Side-chain substitutions at a nanobody interface

The surface covered by this nanobody spans strands, loops and helices of a gamma-butyrobetaine hydroxylase-like N-terminal domain-containing protein from Gammaproteobacteria, and mixes hydrophobic side chains with glutamates. All structures and outcomes described here are computed predictions rather than measurements. Residues are numbered sequentially along each chain, without an antibody numbering scheme.

Target sequence: MTETKTDTPSQHKKIERKRVPTDIIYHRRSRVLELRYGTHEPVTLGSEYLRVYSPSAEVQGHGPGEATLQLNKQDVNILGIEPQGSYAIRITFDDGHNTGVYTWNYLWELAEHVEQKWLDYLNRLSAAGYSR

Starting nanobody: QVQLAESGGGLVQPGGSLRLSCSASGGLSGNAVMGWYRQAPGKQRELVASIGGFFDPRTNYADSVKGRFTISRDNVEKRVYLEMNNLKPEDTAVYYCNARSMSGEYWGQGTQVTVSS

Backbone model:
């Protein structure tokens, strides 16, 4: 049997496993969180980006379209990163926000869609009469 | 799916300049690391230059091209460029665009650069 029909169910599990970072490094001066995934190139997420897309209810609300536009976060820094079980990290920001629990899948989605999400945030700021 | 297309190759005299362009289509993430590789006949493919993603666009260069080649990236137009100056006959190769994302690695089909008098 040389068929490699491995593959639909095991592909789903394989994808979930590869989304767990092997290393998480915060660069305080450049304000970027670096995620390493073993043999893949590291990816980076800006601290402001993480803050304005925090998964906390204060930011995301309780349903679709309820997200609250986050203002004045361009200078935010990360004070601490703590494990949350084996499935996530909790990030404490220097503006006092510490209620976001970032699952591995959520971090992956933020990294995968960074350009689209960043532009969406900038557009929402502009539409509300703010600039960064 | 993600597709990469190179352009800008050609024949140039030693000391001359070329600018390679690579366009990306099919939804390549802004976090992808992009770069240029080259392969001369009978040689292994080698890294020429790379540029990091959206929040960390640091560049790396092969020693053989430092000071002569410059990589840059335009996230709005989804392009990466290689400016090649002071070209030498040993730069003759097929140049390939490359992108590495969290989801996979992608290659263009290559563009020929020939440096000859």
């Amino acid at each position: 049997m040389t068929e490699t029909k491995t593959d639909t169910p095991s592909q789903h599990k394989k994808i979930e496993r590869k989304r767990v970072p092997t290393d998480i490094i915060y660069h305080r001066r450049s304000r970027v969180l670096e995620l390493r995934y073993g043999t893949h190139e590291p990816v980076t997420l800006g601290s402001e980006y993480l803050r304005v897309y925090s998964p906390s209810a204060e930011v995301q609300g309780h349903g679709p379209g309820e997200a609250t536009l986050q203002l004045n976060k361009q200078d935010v820094n990360i004070l601490g990163i703590e494990p949350q079980g084996s499935y996530a990290i909790r990030i404490t920001f220097d503006d006092g926000h510490n209620t976001g629990v970032y699952t591995w899948n959520y971090l992956w989605e933020l990294a995968e869609h960074v350009e689209q999400k960043w532009l969406d945030y900038l557009n929402r700021l502009s539409a509300a009469g703010y600039s960064r | 799916q993600v597709q990469l297309a190179e352009s800008g190759g050609g024949l140039v005299q030693p000391g001359g300049s070329l600018r390679l362009s690579c366009s990306a289509s099919g939804g390549l993430s802004g976090n992808a690391v992009m770069g240029w590789y080259r392969q001369a006949p009978g040689k292994q493919r080698e890294l020429v230059a790379s540029i990091g993603g959206f929040f960390d666009p640091r560049t790396n260069y092969a020693d053989s091209v430092k000071g002569r080649f410059t990589i840059s990236r335009d996230n709005v137009e989804k392009r990466v460029y290689l400016e090649m100056n002071n070209l030498k006959p040993e730069d003759t190769a097929v140049y390939y665009c490359n992108a590495r994302s969290m989801s996979g690695e992608y290659w263009g089909q290559g563009t020929q650069v020939t440096v000859s008098s």

Initially, the binder's CDR1 hydrogen-bonds through S29 and N31 to the target's helical backbone around A111. In CDR2, F54 and F55 cover a largely hydrophobic patch around the target's V114. In CDR3, R100 forms a salt bridge with the target's E41, and M102 lies near its W108. Each round modifies the best design so far.

The first round substitutes F to V at position 54 and M to S at position 102, leaving predicted affinity about level. The smaller residues give up the target's E115, V43 and A111, while the binder's N31 gains hydrogen bonds to target T44, perhaps compensating. Neither substitution is kept.

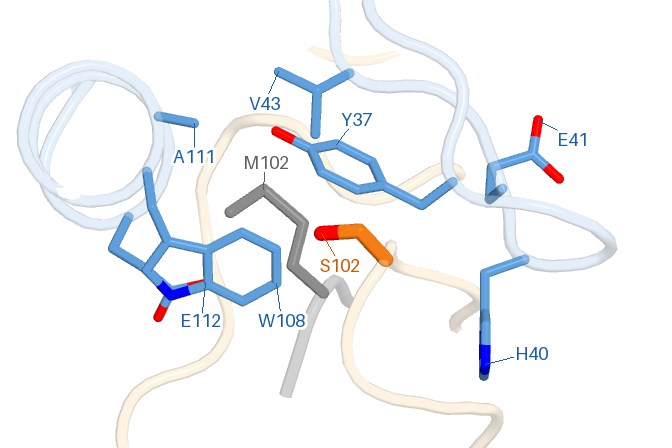
M to S at position 102 near target V43, W108 and A111, with the old side chain gray, the new one orange and target residues blue. Throughout, dashed lines are the polar contacts of just the one model drawn; some don't hold up in repeat predictions, and the text doesn't count them.

N to S at position 31 with R to Y at position 100 gives a poorer predicted binder. The model cannot place it reliably. Serine may be too short for asparagine's hydrogen bond to the target's A111 backbone, and tyrosine lacks the charge that pairs with target E41.

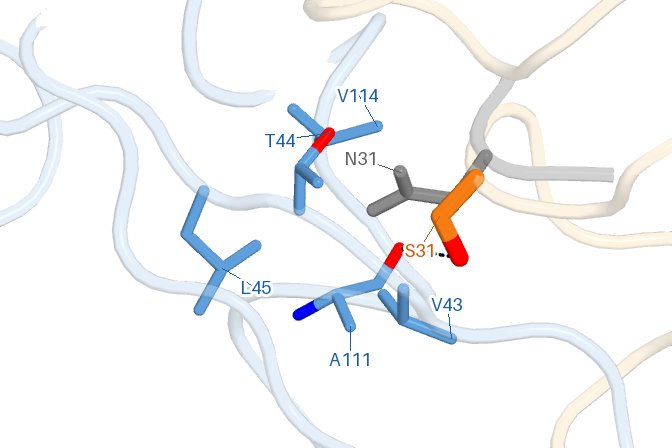
N to S at position 31, with target V43, A111 and V114.

Pairing F to I at position 54 with R to Y at position 100 is also a predicted loss. Its placement is uncertain. Losing the salt bridge is the shared suspect, although removing the ring beside the target's W118 may contribute.

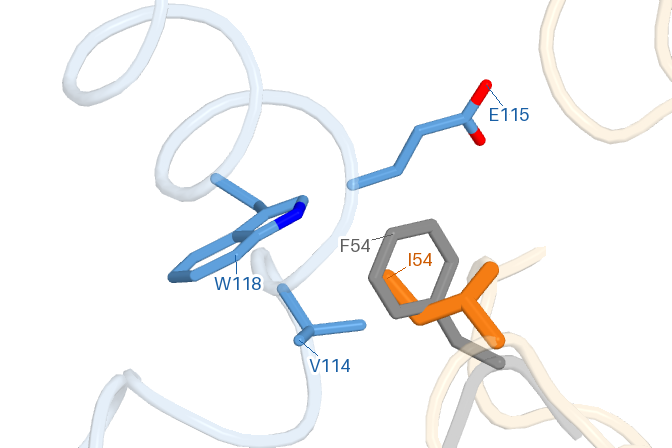
F to I at position 54, with target V114, E115 and W118.

With N to W at position 31 and F to M at position 55, predicted affinity is far lower. No dependable arrangement emerges. Tryptophan may crowd the site against the target's V43 and V114, while flexible methionine replaces a ring spanning its T44, L45, G46 and Y49.

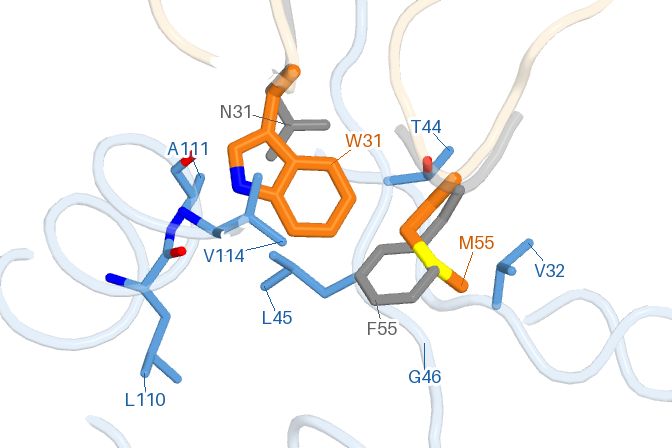
N to W at position 31 and F to M at position 55, laid onto the earlier design's pose near target T44, L45 and V114.

The next variant, F to G at position 54 and S to D at position 101, is less likely to bind, by the model. Its contacts are unresolved. Glycine removes a side chain covering the target's V114 and W118, and aspartate may bring unwelcome negative charge near its H40–E41 loop.

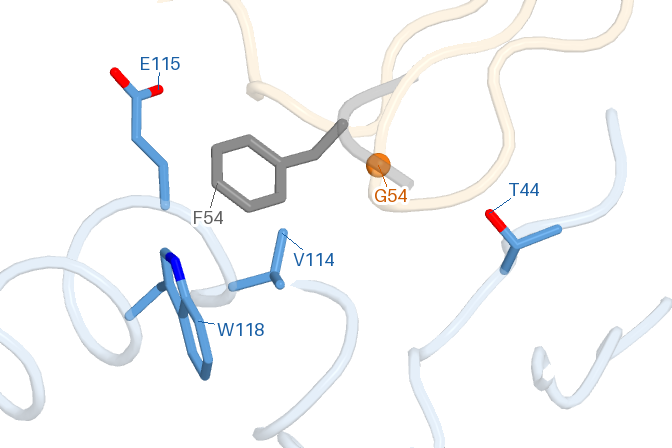
F to G at position 54, with target V114, E115 and W118.

V to A at position 33 with F to Y at position 55 is predicted to be harmless, though no improvement. Alanine still touches the target's E41, and tyrosine retains phenylalanine's contacts while reaching target V32, suggesting room for a hydroxyl. The starting design stays.

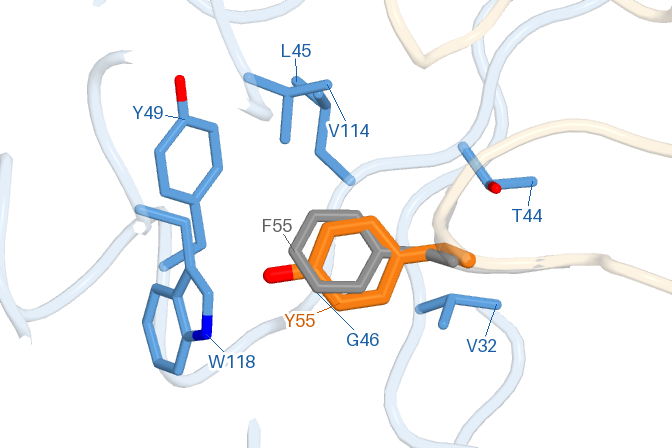
F to Y at position 55, with target V32, L45 and Y49.

A predicted loss follows F to L at position 54 and F to W at position 55. The complex is too uncertain to read. Both residues remain hydrophobic, so the patch around the target's V114 may care about shape too.

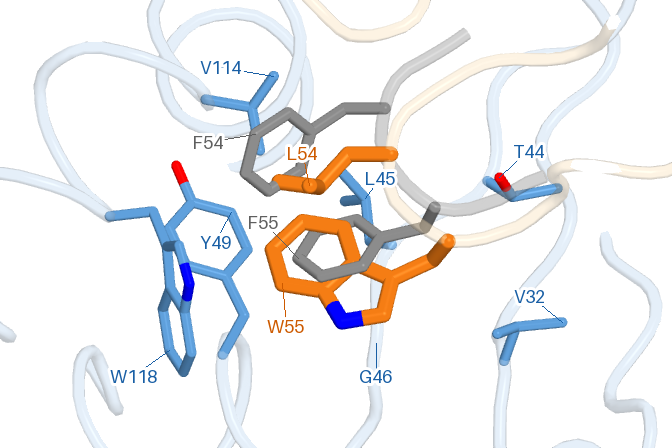
F to L at position 54 and F to W at position 55, with target Y49, V114 and W118.

Substituting S to R at position 29 and S to M at position 101 lowers predicted affinity. The binder finds no clear position. Serine 29's hydrogen bonds to the target's A111 and E112 backbone are removed, but added bulk at either site could be responsible.

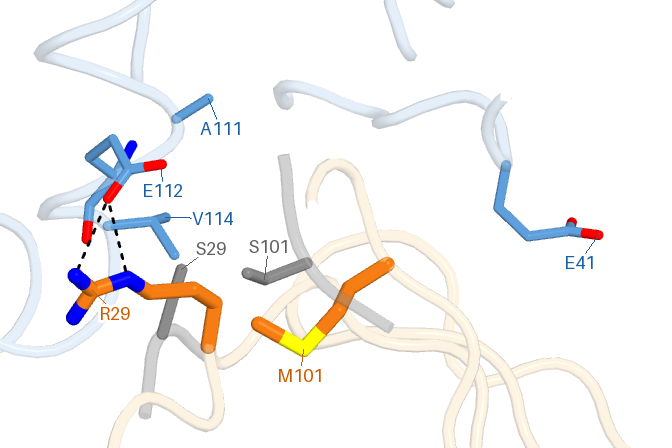
S to R at position 29 and S to M at position 101, with target E41, A111 and E112.

S to L at position 29 with S to Q at position 103 is predicted to be harmful. Leucine cannot make serine's side-chain hydrogen bonds, and position 103 has no lasting contact beforehand. Without a trustworthy structure, the cause remains open.

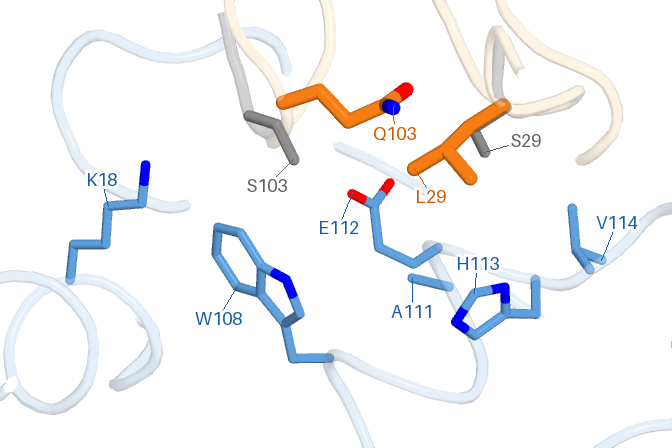
S to L at position 29 and S to Q at position 103, laid onto the earlier design's pose near target W108, A111 and E112.

Combining S to L at position 29, G to R at position 52 and F to Y at position 55 yields a predicted gain. Leucine trades serine's hydrogen bonds for a light touch on the target's E115, arginine grazes its P42, and tyrosine reaches its V32. The binder's L28 now meets target E112, and N31 bonds to the target's T44 backbone. Arginine may suit the acidic surroundings, but its effect is not isolated. All three substitutions carry forward.

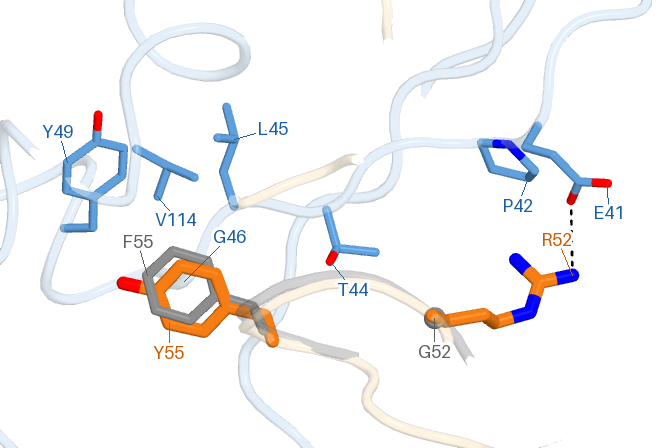
G to R at position 52 and F to Y at position 55, with target E41, P42, T44 and Y49.

D to E at position 56, R to M at position 100 and S to G at position 103 together make a much poorer predicted binder. No convincing complex forms in the model. Position 100 again loses its charge, although the longer acid near target T44 or the more flexible CDR3 could also matter.

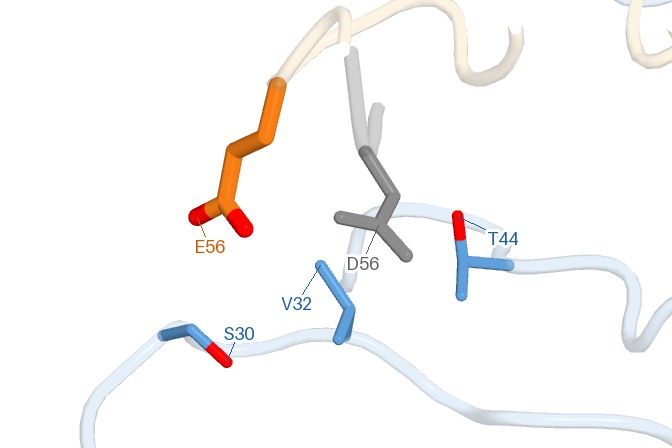
D to E at position 56, with target S30, V32 and T44.

Predicted affinity rises with G to L at position 27 and Y to F at position 55. Leucine makes no sustained contact, while the restored phenylalanine exchanges the target's V32 and T44 for W118. The binder's L28 shifts from target E112 to E115 and Q116, and its L29 backbone bonds to E115, suggesting a better seated CDR1. This becomes the best design so far.

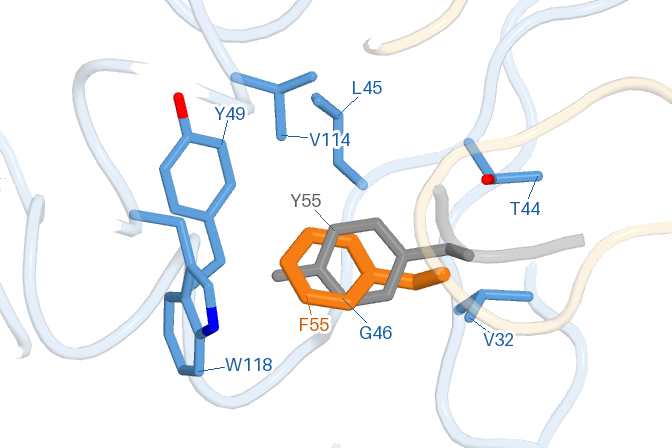
Y to F at position 55, with target V32, Y49 and W118.

L to G at position 29 with P to G at position 57 brings a large predicted loss. The backbone at 29 switches its hydrogen bond from the target's E115 to E112, and the binder's L28 and G30 lose E115 too. Position 57 has no regular contact either way. The glycines may loosen both loops.

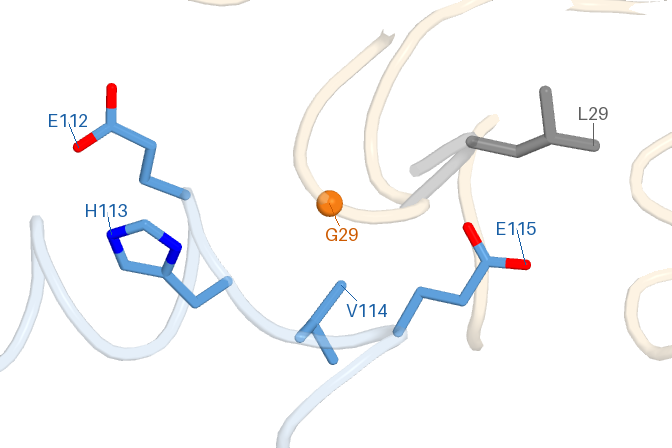
L to G at position 29, with the old binder laid onto the new pose near target E112 and E115.

G to S at position 53 and F to Y at position 55 leave the design less likely to bind, by the model. Serine adds a hydrogen bond to the target's T44, but the ring loses its Y49 and W118, and CDR1 loses contacts with its V114 and E115. Since tyrosine is tolerated earlier, serine or the changed context may be responsible.

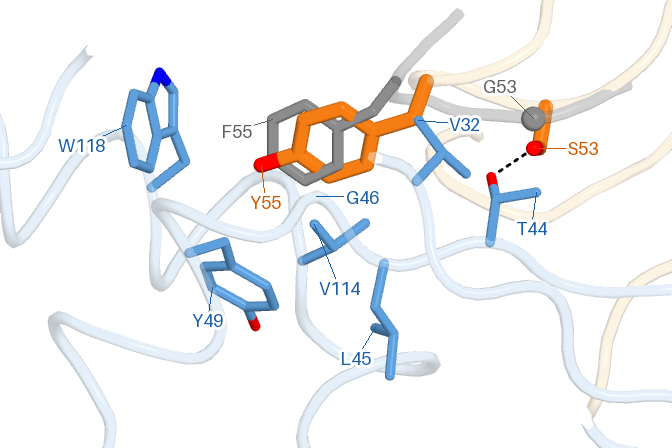
G to S at position 53 and F to Y at position 55, with target T44, Y49 and W118.

For G to T at position 53 with R to Y at position 58, the predicted loss is large. Threonine also bonds to the target's T44, while tyrosine abandons arginine's faint contacts with its H27, S30 and E34. CDR1 again loses helix contacts, so a side chain at 53 may displace the binder.

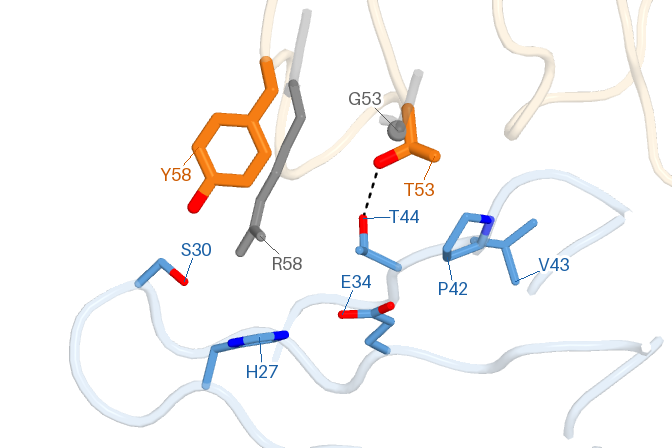
G to T at position 53 and R to Y at position 58, with target H27, E34 and T44.

V to T at position 33 with D to L at position 56 produces a better predicted binder. Threonine keeps the contact with the target's E41. Leucine gives up aspartate's hydrogen bond to target S30 but still lies against S30 and V32, where a nonpolar group plausibly fits better. The binder's N31 and F54 backbone gain hydrogen bonds to target T44. Both substitutions are kept.

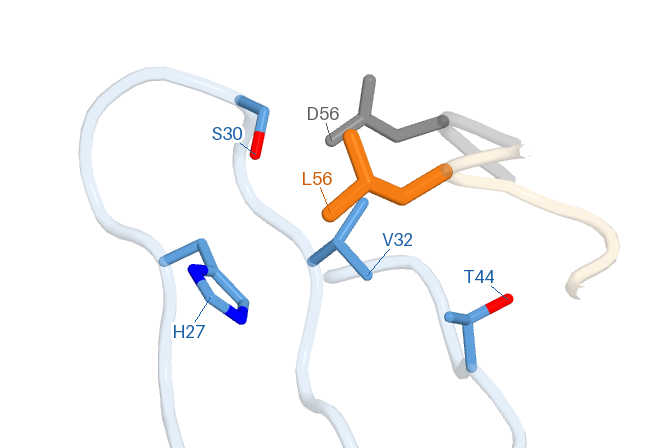
D to L at position 56, with target S30, V32 and T44.

Together, L to F at position 29, R to K at position 52 and F to Y at position 54 sharply reduce predicted affinity. Position 29 loses its backbone bond to the target's E115. Lysine preserves the salt bridge arginine now makes with target E41, but loses P42. Tyrosine keeps only target W118, and several bonds to T44 disappear. Similar chemistry apparently does not guarantee a similar fit.

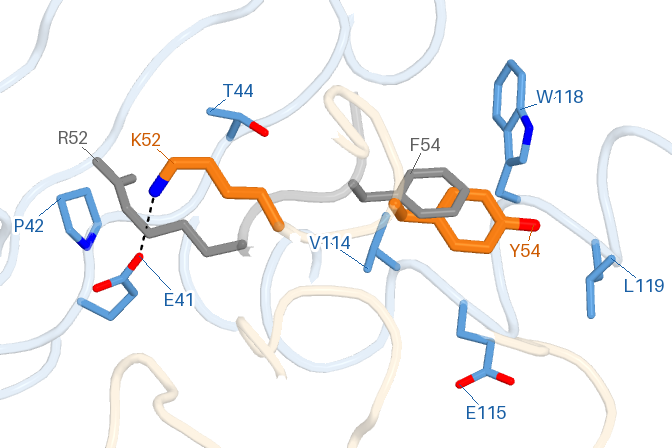
R to K at position 52 and F to Y at position 54, with target E41, P42, T44 and W118.

L to G at position 29 with L to D at position 56 is predicted to be harmful. Aspartate regains the hydrogen bond to the target's S30 but leaves its V32. As with the earlier glycine at 29, CDR1 loses its backbone bonds to target E115, suggesting that leucine helps position this loop.

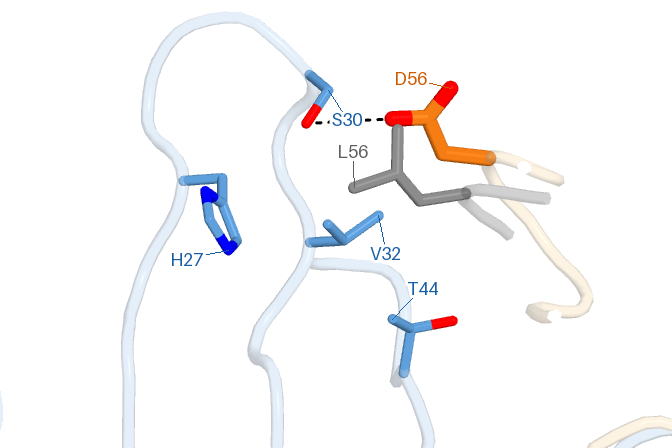
L to D at position 56, with target S30, V32 and T44.

The best design overall carries L27, L29, T33, R52 and L56 as its differences from the start. It is a far better predicted binder, although its modelled interface is only moderately certain.

Final nanobody: QVQLAESGGGLVQPGGSLRLSCSASGLLLGNATMGWYRQAPGKQRELVASIRGFFLPRTNYADSVKGRFTISRDNVEKRVYLEMNNLKPEDTAVYYCNARSMSGEYWGQGTQVTVSS

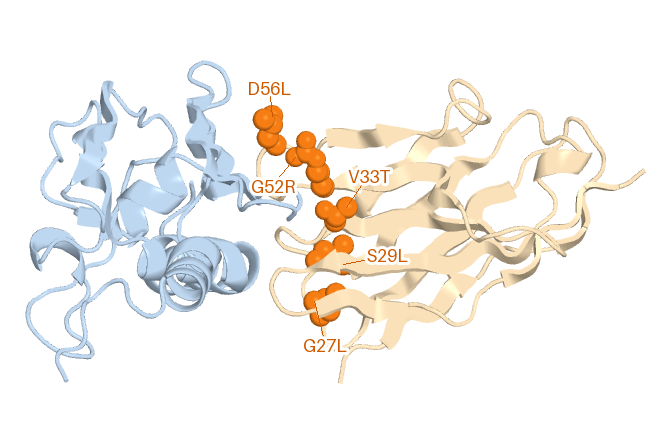
The whole final complex, with the target pale blue, the binder pale orange and side chains that differ from the start as orange spheres.

For this target, the predictions favor phenylalanines at binder positions 54 and 55 over the target's Y49, V114 and W118, and arginines at 52 and 100 beside its E41. They favor N31 bonding to the target's T44 and A111, and leucines at 28 and 29 in a loop whose backbone bonds to its E115. The binder's L56 and M102 supply nonpolar contact with target V32 and W108, respectively.

The predictions argue against glycine at 29, serine or threonine at 53, tryptophan at 31 or 55, and an uncharged residue at 100. Because substitutions are tested in combination, each preference is an inference. Above all, the predictions discourage gaining a local hydrogen bond at the cost of CDR1's contacts with the target helix.